Designing a minibinder against a clostridial DUF4062 protein

A phenylalanine on a β-strand lay near the middle of the site on this DUF4062 domain-containing protein from Clostridia, in a greasy surface edged by charged helices and loops. The binder was a three-helix protein of 89 residues. All structures and binding effects described here were computed by a predictive model, and none was measured.

Target sequence: MPKRITVYDVLISCPSDVGEYIDSIKRGVYRFNSTHGEYRGIILRTKYWKDDSFAQSGGKAQELLNQQIVETSDLAIAVFWTKFGEPTAHFASGTEEEIETMILKGKQVFLYFLDKPVSPSMMNSREYKKIANFKKKYRDKGIYSIVKDERELESRIEDGLIRYFFA

Starting binder: SDEEARELIIFLFQVLLQLLRNLRQRAQQPDTPENIRARRQLREEIKEVIEIMRKLIERYKASTESERRFNRWLRRILDKVEKAINAQQ

Edited residues belong to the binder, and the partners they touch belong to the target.

The first mutant combined E7K, E48L and F70H. Binder Glu7 had hydrogen-bonded to the target's Val118 backbone, Glu48 had paired with Lys130, and Phe70 had rested against Phe80, Trp81 and Phe113. Predicted binding was far worse, with no reliable docking. Losing a salt bridge and making an aromatic contact more polar were both plausible causes.

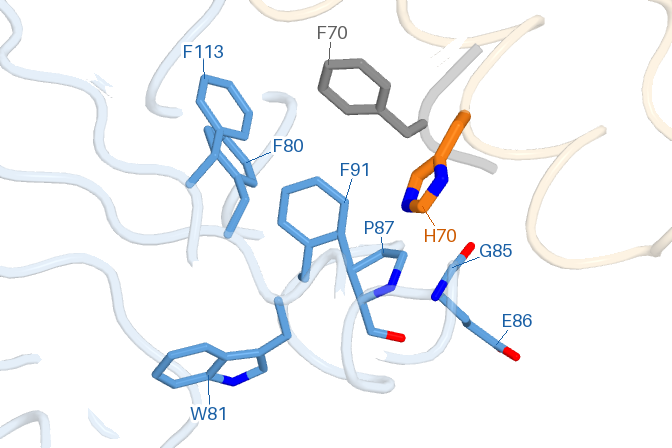
F70H near target Phe80, Trp81 and Phe113, with the old side chain gray, the new one orange and target residues blue. These views use one predicted model apiece and draw its polar contacts as dashes; some don't hold up in repeat predictions, and the text doesn't count them.

R6L, L12Q and I77N came next. Arg6 had formed a salt bridge with Asp115, while Leu12 touched Ile131 and Ile77 touched Glu100. The modelled interface deteriorated sharply and the binder's placement became uncertain, perhaps because a charge pair and nonpolar packing were disturbed together.

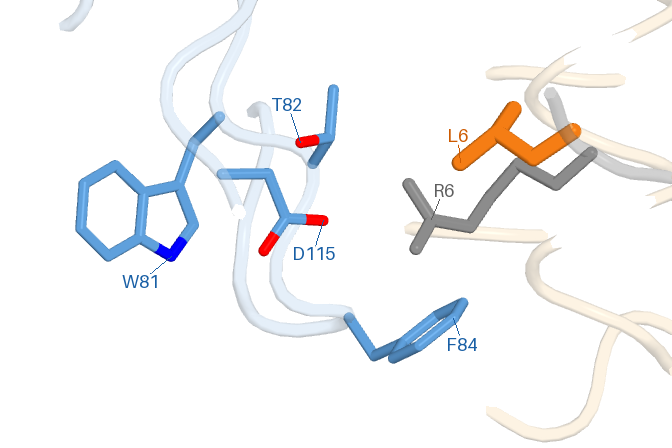
R6L beside target Trp81 and Asp115.

In Q14L, R21Y and K80R, the outgoing Gln14 had hydrogen-bonded to Ser145 and the Leu111 backbone, Arg21 had bonded to Gln108, and Lys80 had paired with Glu100. The combination was expected to hurt badly. Without a trustworthy complex, no edit could be singled out.

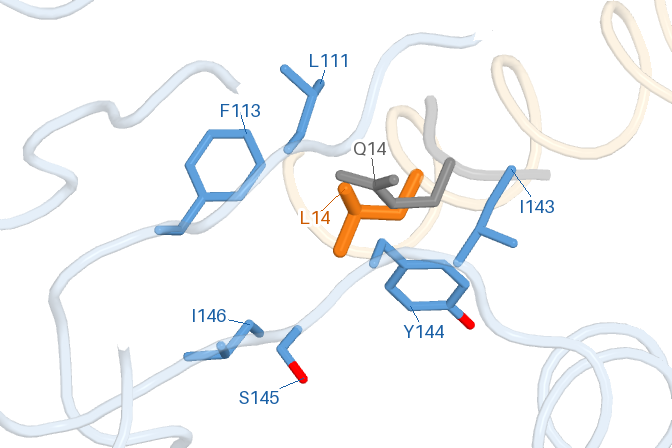
Q14L near target Leu111, Ile143 and Ser145.

Another mutant carried R21H, R59Q and S66D. Arg21 had met Gln108, Arg59 had paired with Glu127, and Ser66 had bonded to the Ala89 backbone. It was predicted to bind better and became the working design. His21 hydrogen-bonded to Tyr164 and the Gly106 backbone, Asp66 touched Thr88, and Gln59 made no lasting contact. The compact, polar ring may have suited this rim, although the edits shared the credit.

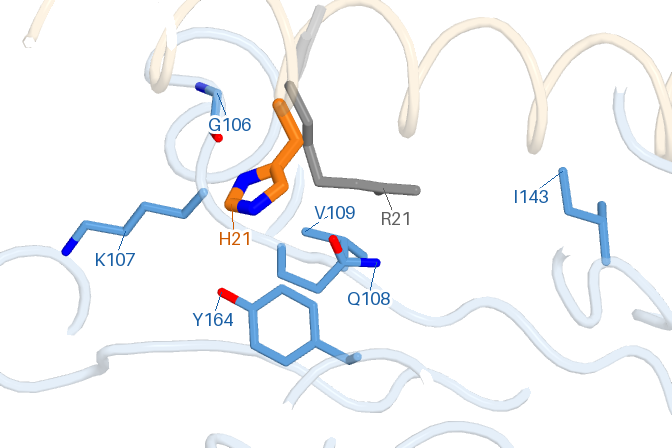
R21H among target Gly106, Gln108 and Tyr164.

E4D, E48R and K80L altered Glu4, which hydrogen-bonded to Ser121, and the salt bridges from Glu48 to Lys130 and Lys80 to Glu100. Predicted binding fell steeply, leaving no dependable pose. Arginine would have set like charges together at Lys130, and leucine could not pair with Glu100.

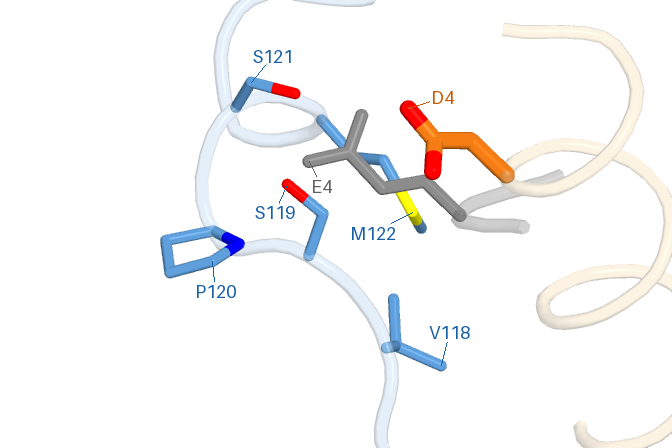
E4D beside target Pro120 and Ser121.

I10L and I52L swapped isomers where Ile10 touched Phe113 and Ile52 touched Lys130 and Ile131. The modelled interface deteriorated. Leu10 added Ile146, while Leu52 traded Ile131 for Glu127 and Phe134, suggesting that shape mattered even when greasiness was preserved.

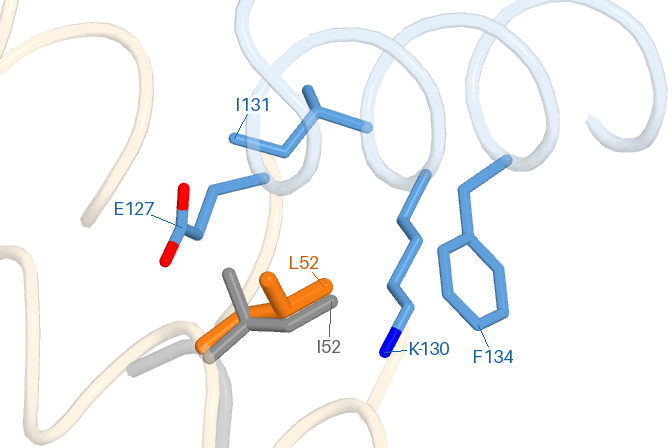
I52L near target Glu127, Lys130, Ile131 and Phe134.

Before E3R, E4D and I77D, Glu3 had lain against Val118, Glu4 against Pro120 and Ser121, and Ile77 against Glu100 and Ile103. This mutant was predicted to bind far worse and could not be placed with confidence. Asp77 would have brought negative charge up to Glu100, and Asp4 may have been too short for Ser121.

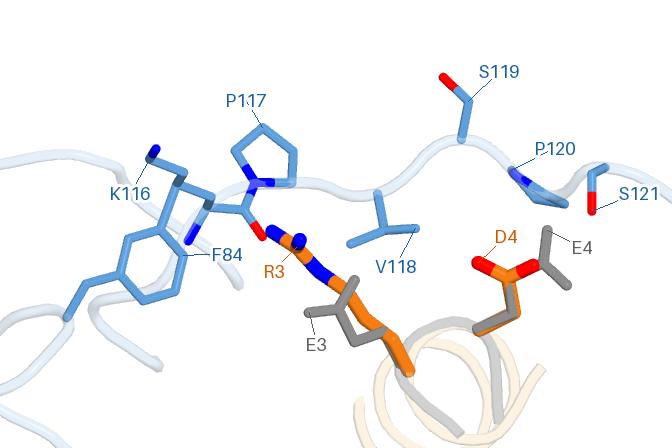
E4D and E3R, overlaid on the earlier design's pose, near target Val118, Pro120 and Ser121.

L17M and W73K replaced Leu17, which contacted Ile103, Val109 and Leu111, and Trp73, which lay against Phe80, Phe91, Glu96 and Ile99. The pair was expected to hurt greatly, and no convincing complex emerged. A thin, charged lysine was probably a poor substitute for a broad ring there.

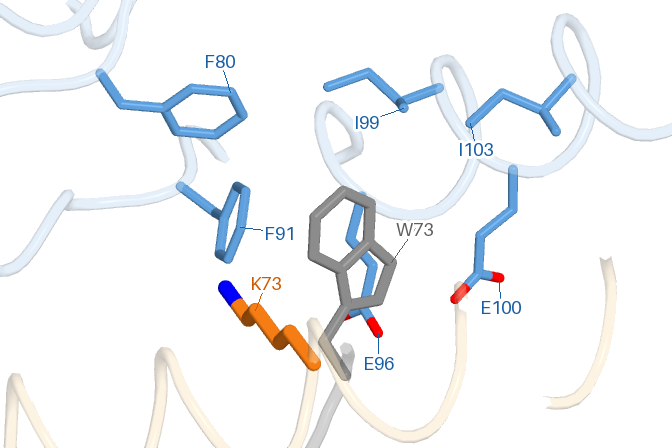
W73K among target Phe80, Phe91, Glu96 and Ile99.

Q14G, H21R and R24H followed. Gln14 had bonded to Leu111 and Ser145, His21 to Gly106 and Tyr164, and Arg24 to the Lys105 backbone. Predicted binding was about unchanged, so the working design stayed. Gly14 only grazed the target, Arg21 bonded to Gln108, and His24 kept the Lys105 bond. The glutamine seemed dispensable, unless gains elsewhere masked its loss.

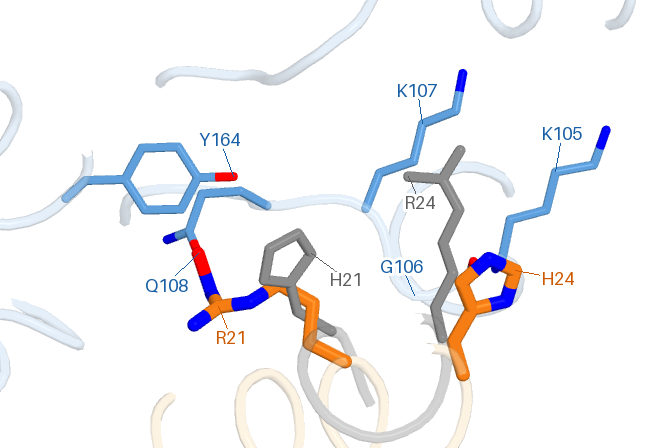
H21R and R24H near target Lys105, Gly106, Gln108 and Tyr164.

E7L, L19T and R76N changed Glu7, bonded to the Val118 backbone, Leu19, which just brushed Tyr138, and Arg76, paired with Glu100. The mutant was predicted to bind worse. Thr19 gained a hydrogen bond to Tyr138, but Leu7 merely touched Val118 and Asn76 lost steady contact. The polar losses apparently outweighed the gain.

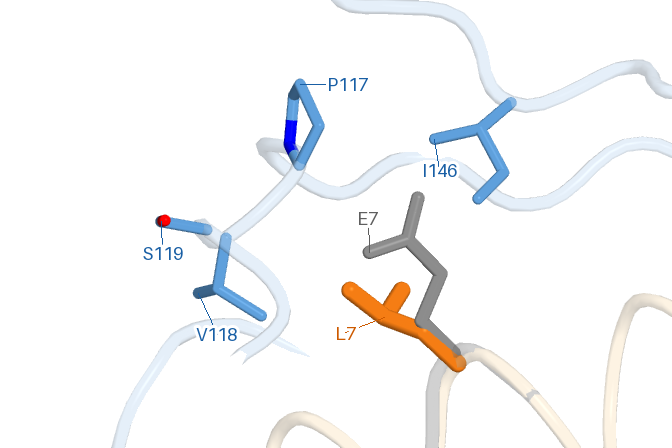
E7L beside target Val118 and Ile146.

F13W, R24Y and I77F introduced larger rings where Phe13 met Ile103 and Leu111, Arg24 met Lys105 and Gly106, and Ile77 met Glu100 and Ile103. The modelled interface deteriorated severely, with no secure pose. Crowding around Ile103 was one possible reason.

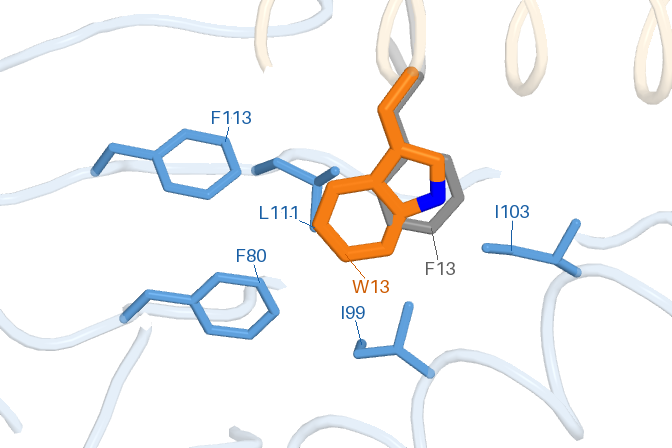
F13W near target Ile99, Ile103 and Leu111.

With I52E and K80F, the old Ile52 had touched Lys130 and Ile131, and Lys80 had touched Leu104 while pairing with Glu100. Worse binding was predicted. Glu52 formed a salt bridge with Lys130 but left Ile131, and Phe80 of the binder kept only Leu104. The new charge pair seemingly did not repay those losses.

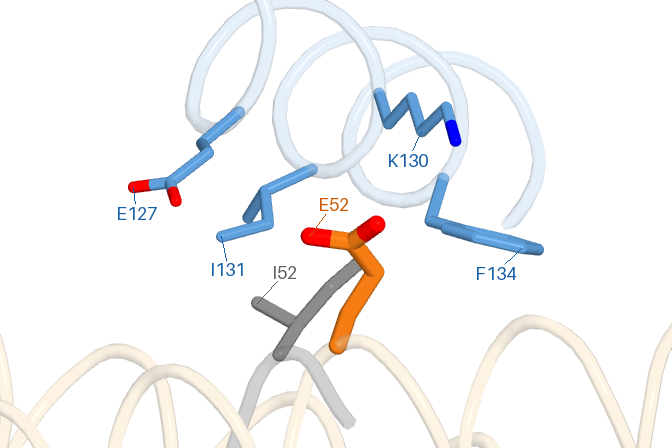
I52E beside target Lys130 and Ile131.

E4W, R69L and F70Y involved Glu4, bonded to Ser121, Arg69, then without a steady partner, and Phe70, against target Phe80 and Phe113. These edits were expected to hurt. Trp4 lay on Pro120, Met122 and Tyr128 without the serine bonds, Leu69 found no partner, and Tyr70 exchanged Phe113 for Pro87 and Ala89. Its hydroxyl may have fitted poorly among the rings.

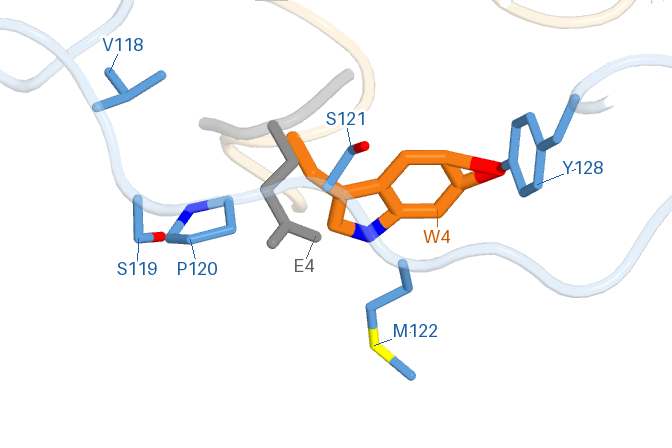
E4W near target Pro120, Ser121, Met122 and Tyr128.

I10Q and R24H replaced Ile10, against Phe113, and Arg24, against Lys105 and Gly106. The modelled interface improved, and both edits were carried forward. Gln10 still touched Phe113 and His24 still touched Gly106, though without the Lys105 bond. These contacts did not explain the gain.

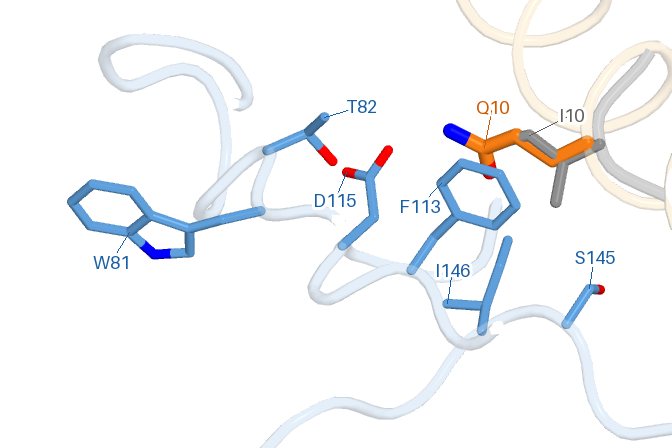
I10Q near target Phe113 and Asp115.

Q14W and H21L removed Gln14's bond to the Leu111 backbone and His21's bonds to Gly106, Gln108 and Tyr164. The mutant was predicted to bind worse. Trp14 spread across Leu111, Tyr138 and Lys141 through Tyr144, bonding to the Ile143 backbone, while Leu21 only leaned on Lys107 and Gln108. Extra contact apparently could not offset the bulk or the lost bonds.

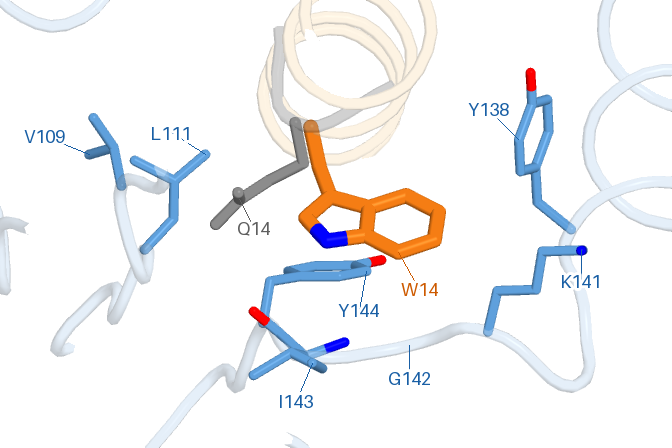
Q14W among target Leu111, Tyr138, Ile143 and Tyr144.

E4S and K55Y changed Glu4, still bonded to Ser121, and Lys55, paired with Glu127. Predicted binding dropped heavily and the docking became unreliable. Serine probably lacked glutamate's reach, and tyrosine could not supply lysine's charge.

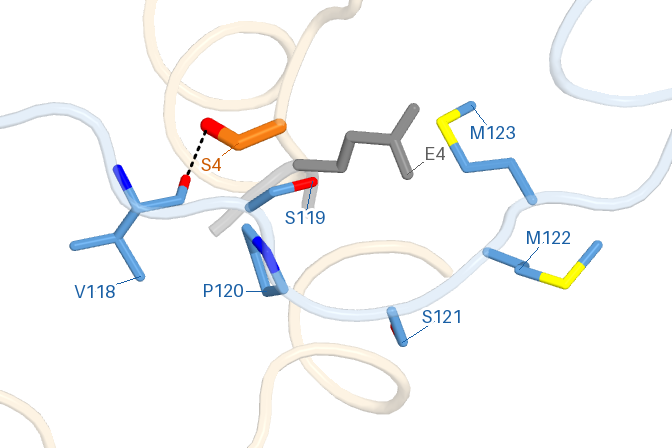
E4S beside target Pro120 and Ser121.

L8M, Q14A and E45D were tried together. Leu8 had touched Tyr128 and Ile131, Gln14 had met Leu111 and Ile143, and Glu45 had paired with Lys137. Better binding was predicted, making this the working design. Met8 kept the same partners, Ala14 nestled against Ile143 and Tyr144, and Asp45 merely skimmed Phe134. Elsewhere, binder Gln10 bonded to Asp115 and Phe11 reached Tyr138, although His21 lost Tyr164 and Glu7 lost its backbone bond. A small residue at 14 may have let the helix settle, but its effect was not isolated.

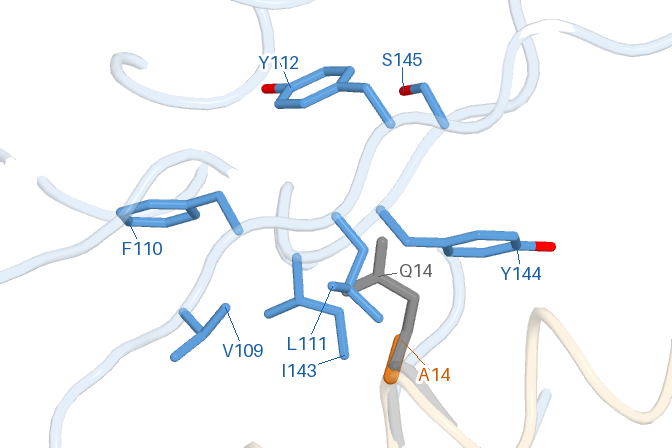
Q14A near target Leu111, Ile143 and Tyr144.

E7Q and L17F altered Glu7, against Val118 and Ile146, and Leu17, against Ile103, Val109 and Leu111. The modelled interface deteriorated. Gln7 bonded to Asp115 and the Lys116 and Val118 backbones, and Phe17 added Ile99 and Met102. However, binder Phe13 lost Ile103 and Leu111, suggesting that the new ring displaced its neighbor.

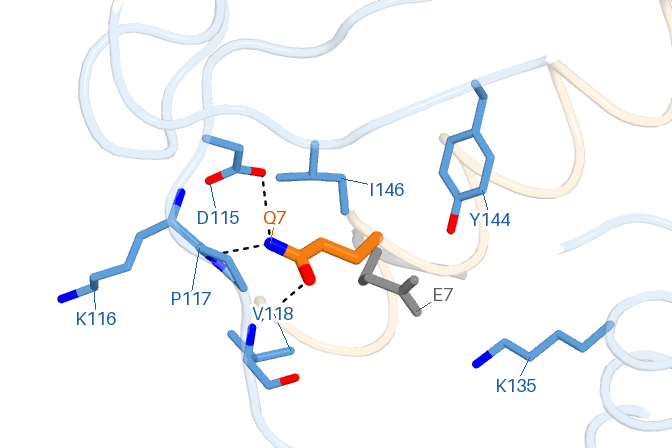
E7Q near target Asp115, Lys116 and Val118.

The best design overall carried L8M, I10Q, Q14A, R21H, R24H, E45D, R59Q and S66D. It was predicted to bind far better than the starting binder, with a confidently modelled interface.

Final binder: SDEEAREMIQFLFAVLLQLLHNLHQRAQQPDTPENIRARRQLREDIKEVIEIMRKLIEQYKASTEDERRFNRWLRRILDKVEKAINAQQ

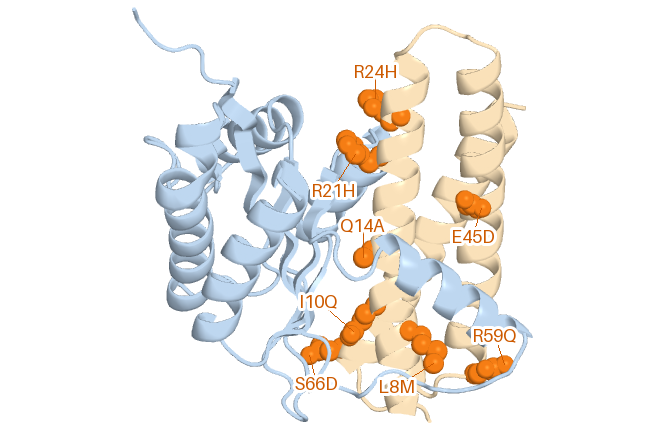
The final complex, with the target pale blue, the binder pale orange and side chains that differ from the start as orange spheres.

The predictions favored a closely fitted nonpolar core, though grouped edits left each position's role an inference. Binder Phe11 and Ile52 covered the target helix around Ile131, Phe13 and Leu17 met Ile103 and Leu111, and Phe70 and Trp73 faced target Phe80, Phe113 and Phe91. Alanine suited position 14, and isoleucine position 77.

At the rim, the predictions favored glutamate at 4 and 7, glutamine at 10, histidine at 21 and 24, and complementary charges: binder Arg6 for target Asp115, Glu48 for Lys130, Lys55 for Glu127 and Lys80 for Glu100. They argued against shortening Glu4, breaking those pairs, adding polarity at 52, 70, 73 or 77, and enlarging 13, 14, 17 or 77, even when added bulk offered more contact.